Scientist: A lysine on one loop of our target, a bacterial sialidase domain-containing protein, meets both a helix and a loop of the starting minibinder.

The target sequence is: MSLYWEISSLNKIPVLNYSLKHSARFPNLRALMWDDTKLYCSRGYRILCYDTELPKQNWGPVGQYHPNLTQKLYEKSKTLSRIKRSGFHHLMLLKDDSLLGVIDKAIVKLNPDTNLFENVFTIKRGTRPLSIASNPQGHLFWGEYFNNAHREEVHIYASYDLGESWSIIYTFPNSTIRHIHNILWDPYLKTFWIFTGDDHNECFIMKADENMANFEIVFKGSQNIRCVAAIPRPEGLYFATDTPFEANNICIIEKSSTIRILSDLPSSSLSACNISNLLFFSSAVEPSNVNLTKYTSLKFSDNGHTWENIVSWKKSALPSKLFQFANISLPTGNNSSSFLAATGISVANEHMATHIWEIQKERND

The 77-residue binder starts as: DEIERLLQEIIRQVRRHDENNPPGAQGGFDPDAPPQPVPPHSPAHEAENARDLEFVTRELHRAANRLRRDLGQPLKN

Colleague: That is the target's K321. The binder's two helices also rest against the target's largely helical stretch from L69 to L80. All structures and binding effects here are computed, so experiments might tell a different story.

Scientist: What does the replacement D52L do in the binder's second helix?

Colleague: Predicted affinity increases, making this candidate the incumbent. Aspartate forms a salt bridge with target K321. Leucine gives that up, but stays against K321 and L322 and also reaches P319. This patch, including the lysine's hydrocarbon stem, seems to suit a nonpolar partner.

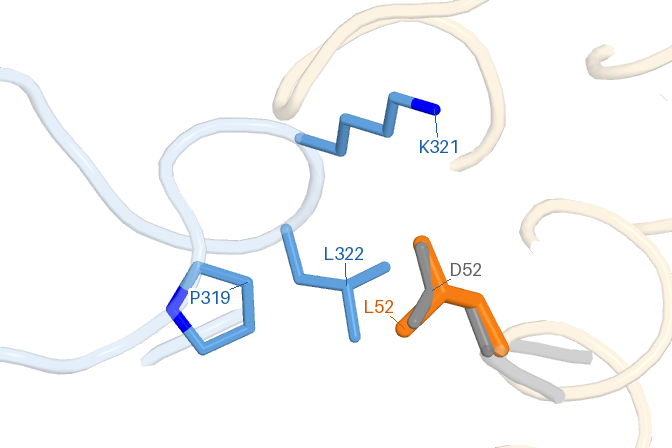
D52L beside target P319, K321 and L322, with the old side chain gray, the new one orange and target residues blue. Dashes in these pictures mark polar contacts in a single prediction; the text counts only contacts that most of the models share.

Scientist: And D18L in the first helix, with N21L in the loop?

Colleague: Predicted affinity increases greatly, and both join L52 in the incumbent. D18 has no steady partner and N21 only grazes target N147, whereas both leucines lie against target K321. The pose shifts, with binder H17 gaining a hydrogen bond to the K321 backbone and binder D30 losing its salt bridge to target R85. Nonpolar cover around the lysine plausibly helps, though neither replacement can be credited alone.

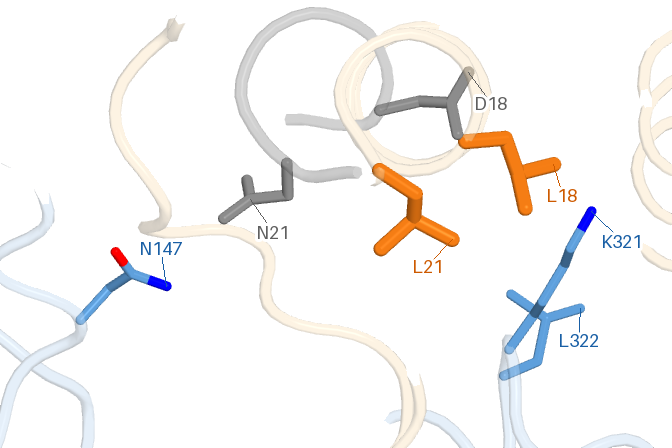
D18L and N21L with target N147, K321 and L322.

Scientist: How about L7W in the first helix and A33T in the loop?

Colleague: Predicted affinity is about unchanged, so the incumbent stays. Tryptophan, like leucine, merely brushes target L73, and threonine loses alanine's faint touch on target N147. Both positions look peripheral.

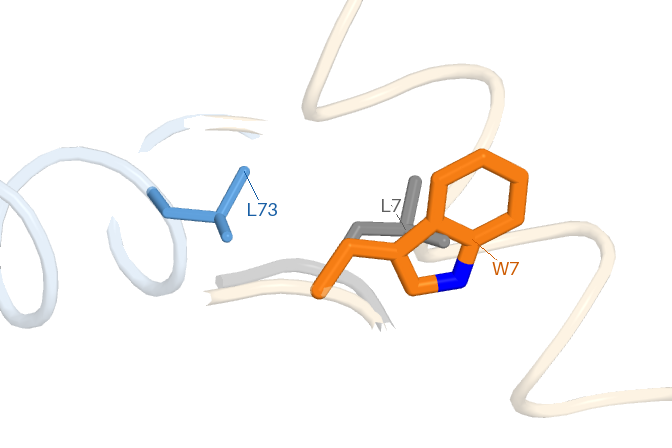
L7W beside target L73.

Scientist: What about L18F with E59Q, one in each helix?

Colleague: The pair decreases predicted affinity. Phenylalanine contacts target L322 in place of K321, and binder H17 loses its hydrogen bond. Glutamine keeps glutamate's packing against target T79 and L80 but not its hydrogen bond to S77. Either replacement could be responsible.

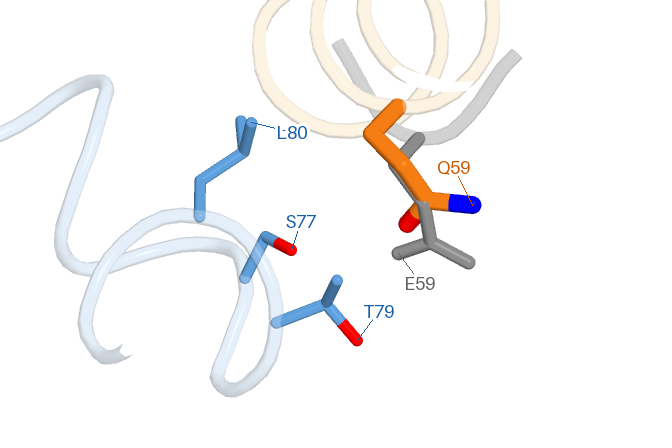
E59Q with target S77, T79 and L80.

Scientist: And E59W alone?

Colleague: Predicted affinity decreases. Tryptophan also rests on target T79 and L80 without bonding to S77, and the binder's loop loses hydrogen bonds at Q26 and G27. Bulk apparently cannot substitute for a carboxylate that accepts a hydrogen bond from the serine.

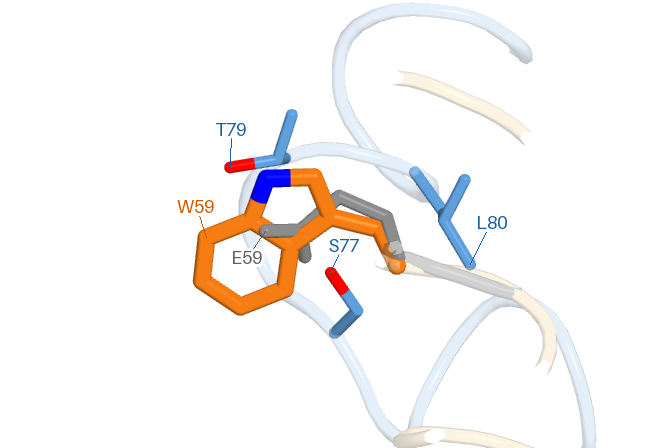
E59W with target S77, T79 and L80.

Scientist: Suppose the loop takes G28K and A33V.

Colleague: Predicted affinity holds roughly level, and neither is kept. Glycine's backbone bond to target S320 gives way to lysine contacts with target R85 and T127, including a hydrogen bond to the latter. The nearby positive charges of target R85 and R128 may offset that gain. Valine, like alanine, hardly reaches target N147.

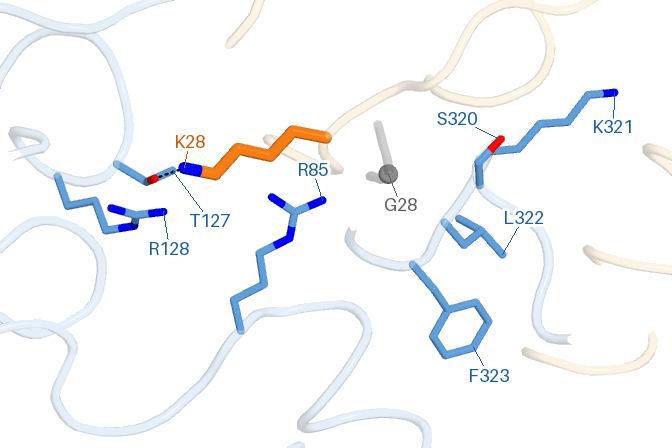
G28K among target R85, T127, R128 and S320.

Scientist: What of Q26N and F29I, also in the loop?

Colleague: There is little change in predicted affinity, so the incumbent stands. Glutamine bonds to the target backbone at P287, while asparagine does so at S320, F323 and F325. Isoleucine loses phenylalanine's packing on target I83 and L322, but its backbone bonds to target K84. The loop seems to trade one workable arrangement for another.

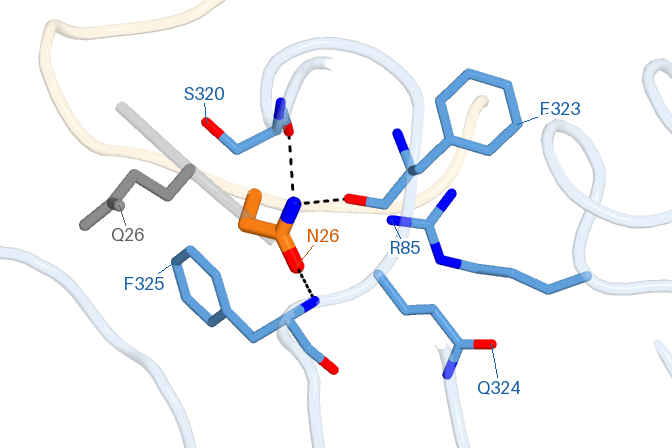
Q26N near target S320, F323 and F325, with the old binder laid onto the new pose.

Scientist: How do I3R and L6F fare in the first helix?

Colleague: Predicted affinity decreases sharply. Arginine loses isoleucine's light contact with target L69 and L73. Phenylalanine sits on target T70 and L73 instead of L69, which binder E2 also leaves. Uncovering that leucine may be costly, but the two replacements cannot be separated.

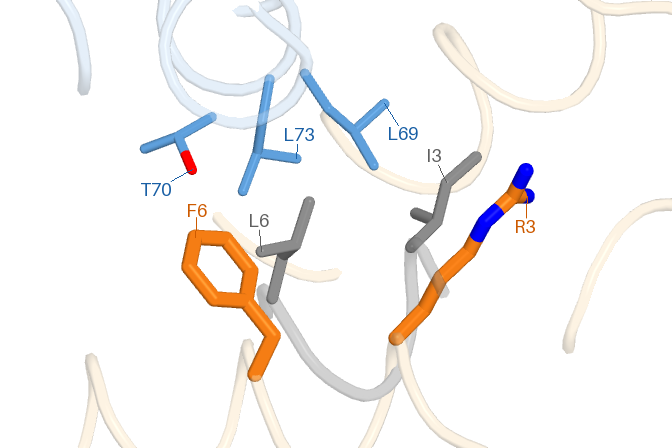
L6F and I3R with target L69, T70 and L73.

Scientist: And F29D by itself?

Colleague: It decreases predicted affinity. Aspartate finds a salt bridge with target R128 and a hydrogen bond to Q324, but the packing on target I83 and L322 goes, as does the backbone bond to L322. Since the isoleucine candidate loses those too without a penalty, lost packing is an incomplete explanation. A charge here may draw the loop into a poorer arrangement.

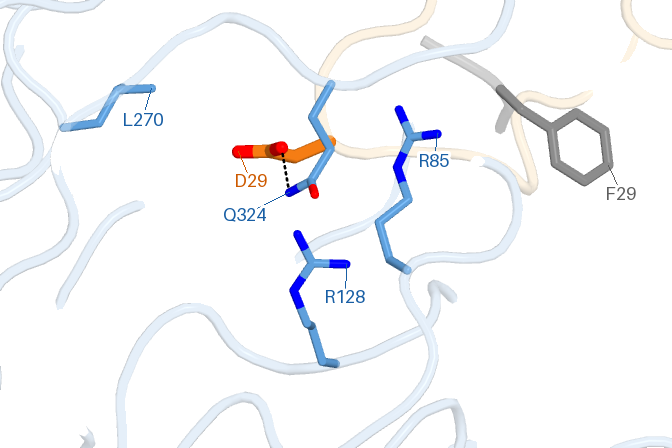
F29D near target R85, R128 and Q324, with the old binder laid onto the new pose.

Scientist: What happens with L67R in the second helix?

Colleague: A large decrease in predicted affinity follows. Leucine nestles among target L69, K72, L73 and K76. Arginine keeps only the K76 packing and brings its positive charge close to K72, so lost hydrophobic contact and repulsion probably combine.

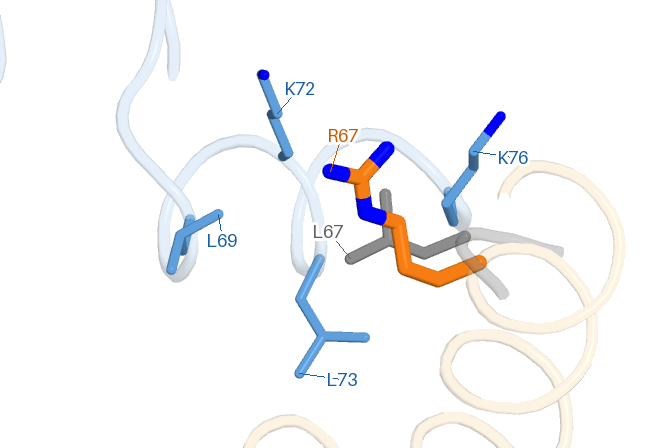
L67R among target L69, K72, L73 and K76.

Scientist: And E48A in the same helix?

Colleague: Predicted affinity stays about the same, and the incumbent keeps E48. Glutamate lies along target K321 and forms a salt bridge with it, while alanine scarcely reaches it. That charge pair appears dispensable, although new contacts from binder V14 and L18 to target L322 may compensate.

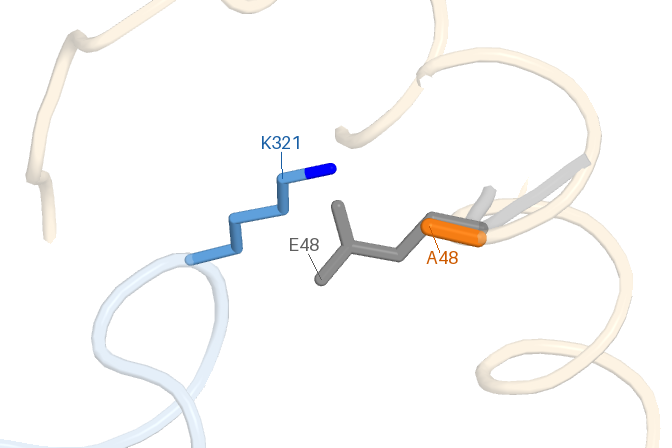
E48A beside target K321.

Scientist: What about L21E in the loop with R66T in the second helix?

Colleague: Together they decrease predicted affinity. Despite its opposite charge, glutamate leaves target K321, where leucine sits, and only skims N147. Threonine still touches target K76 but lacks arginine's hydrogen bond to its backbone. Both losses may contribute.

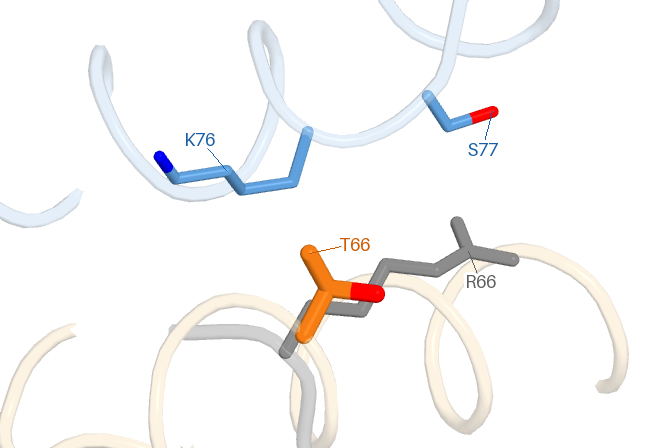
R66T with target K76 and S77.

Scientist: And A63P with R66Q, both in the second helix?

Colleague: Predicted affinity decreases steeply. Proline adds target S77 and L80 to alanine's contact with K76, but it lacks the amide hydrogen a helix needs and may distort this one. Glutamine loses the bond to the K76 backbone and nearly all contact there. Their separate costs are unknown.

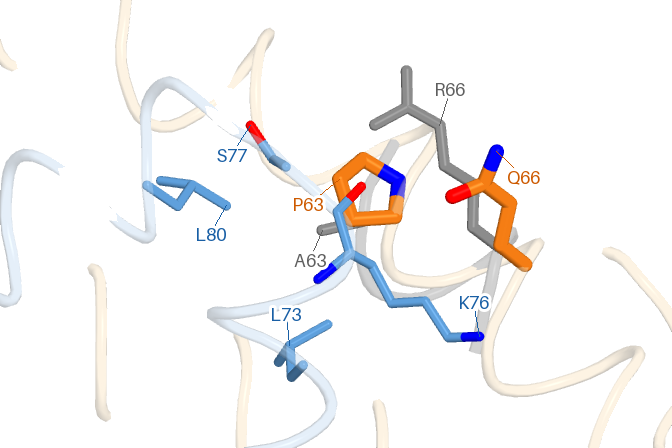
A63P and R66Q with target L73, K76, S77 and L80.

Scientist: How does the candidate with L7F and L21V compare?

Colleague: Its predicted affinity is essentially that of the incumbent, which remains. Position 7 still only brushes target L73, and valine preserves leucine's contact with target K321, suggesting that a smaller nonpolar side chain suffices.

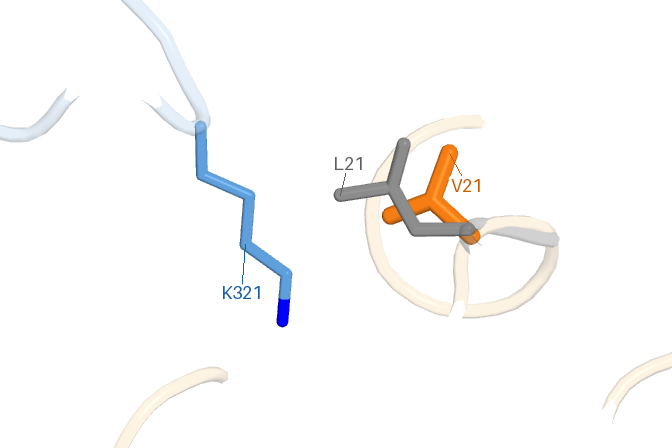
L21V beside target K321.

Scientist: What do E59D and A63V do in the second helix?

Colleague: They decrease predicted affinity by a wide margin. The shorter aspartate keeps the hydrogen bond to target S77 but loses the packing on T79 and L80. Valine touches target L73 and S77 as well as K76, perhaps crowding a spot where alanine fits. Neither effect is isolated.

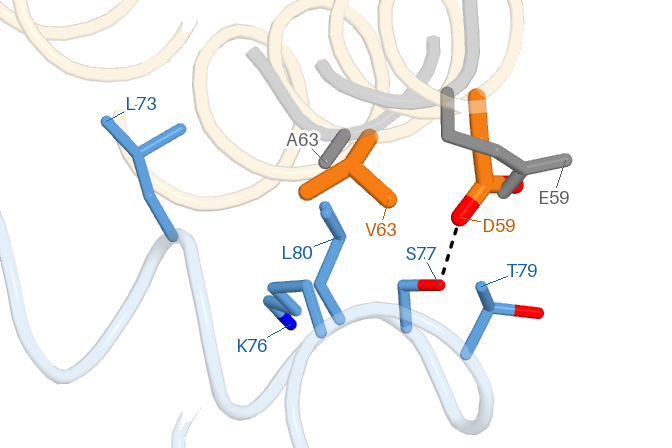
A63V and E59D with target L73, K76, S77, T79 and L80.

Scientist: Which candidate ranks highest overall?

Colleague: The one carrying D18L, N21L and D52L, with a confidently modelled interface and predicted affinity far above the start.

Its sequence is: DEIERLLQEIIRQVRRHLENLPPGAQGGFDPDAPPQPVPPHSPAHEAENARLLEFVTRELHRAANRLRRDLGQPLKN

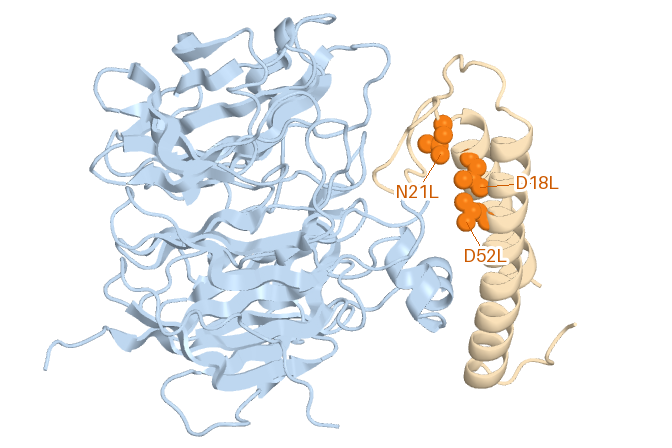
The whole final complex, with the target pale blue, the binder pale orange and side chains that differ from the start as orange spheres.

Scientist: So what does this target want from a binder?

Colleague: The predictions favor nonpolar side chains around target K321: leucines at binder positions 18, 21 and 52, with valine tolerated at 21. Salt bridges to that lysine seem less valuable than packing. Along the target's helical stretch, they favor binder L67 for hydrophobic contact and E59, which both packs and reaches target S77. Paired replacements suggest, less firmly, keeping binder I3, L6, a small A63 and a long, hydrogen-bonding R66. The binder's loop tolerates some rearrangement, with position 29 best left nonpolar. The things to avoid are aspartate at 29, tryptophan at 59, arginine at 67 beside the target's lysines, and probably proline within the second helix.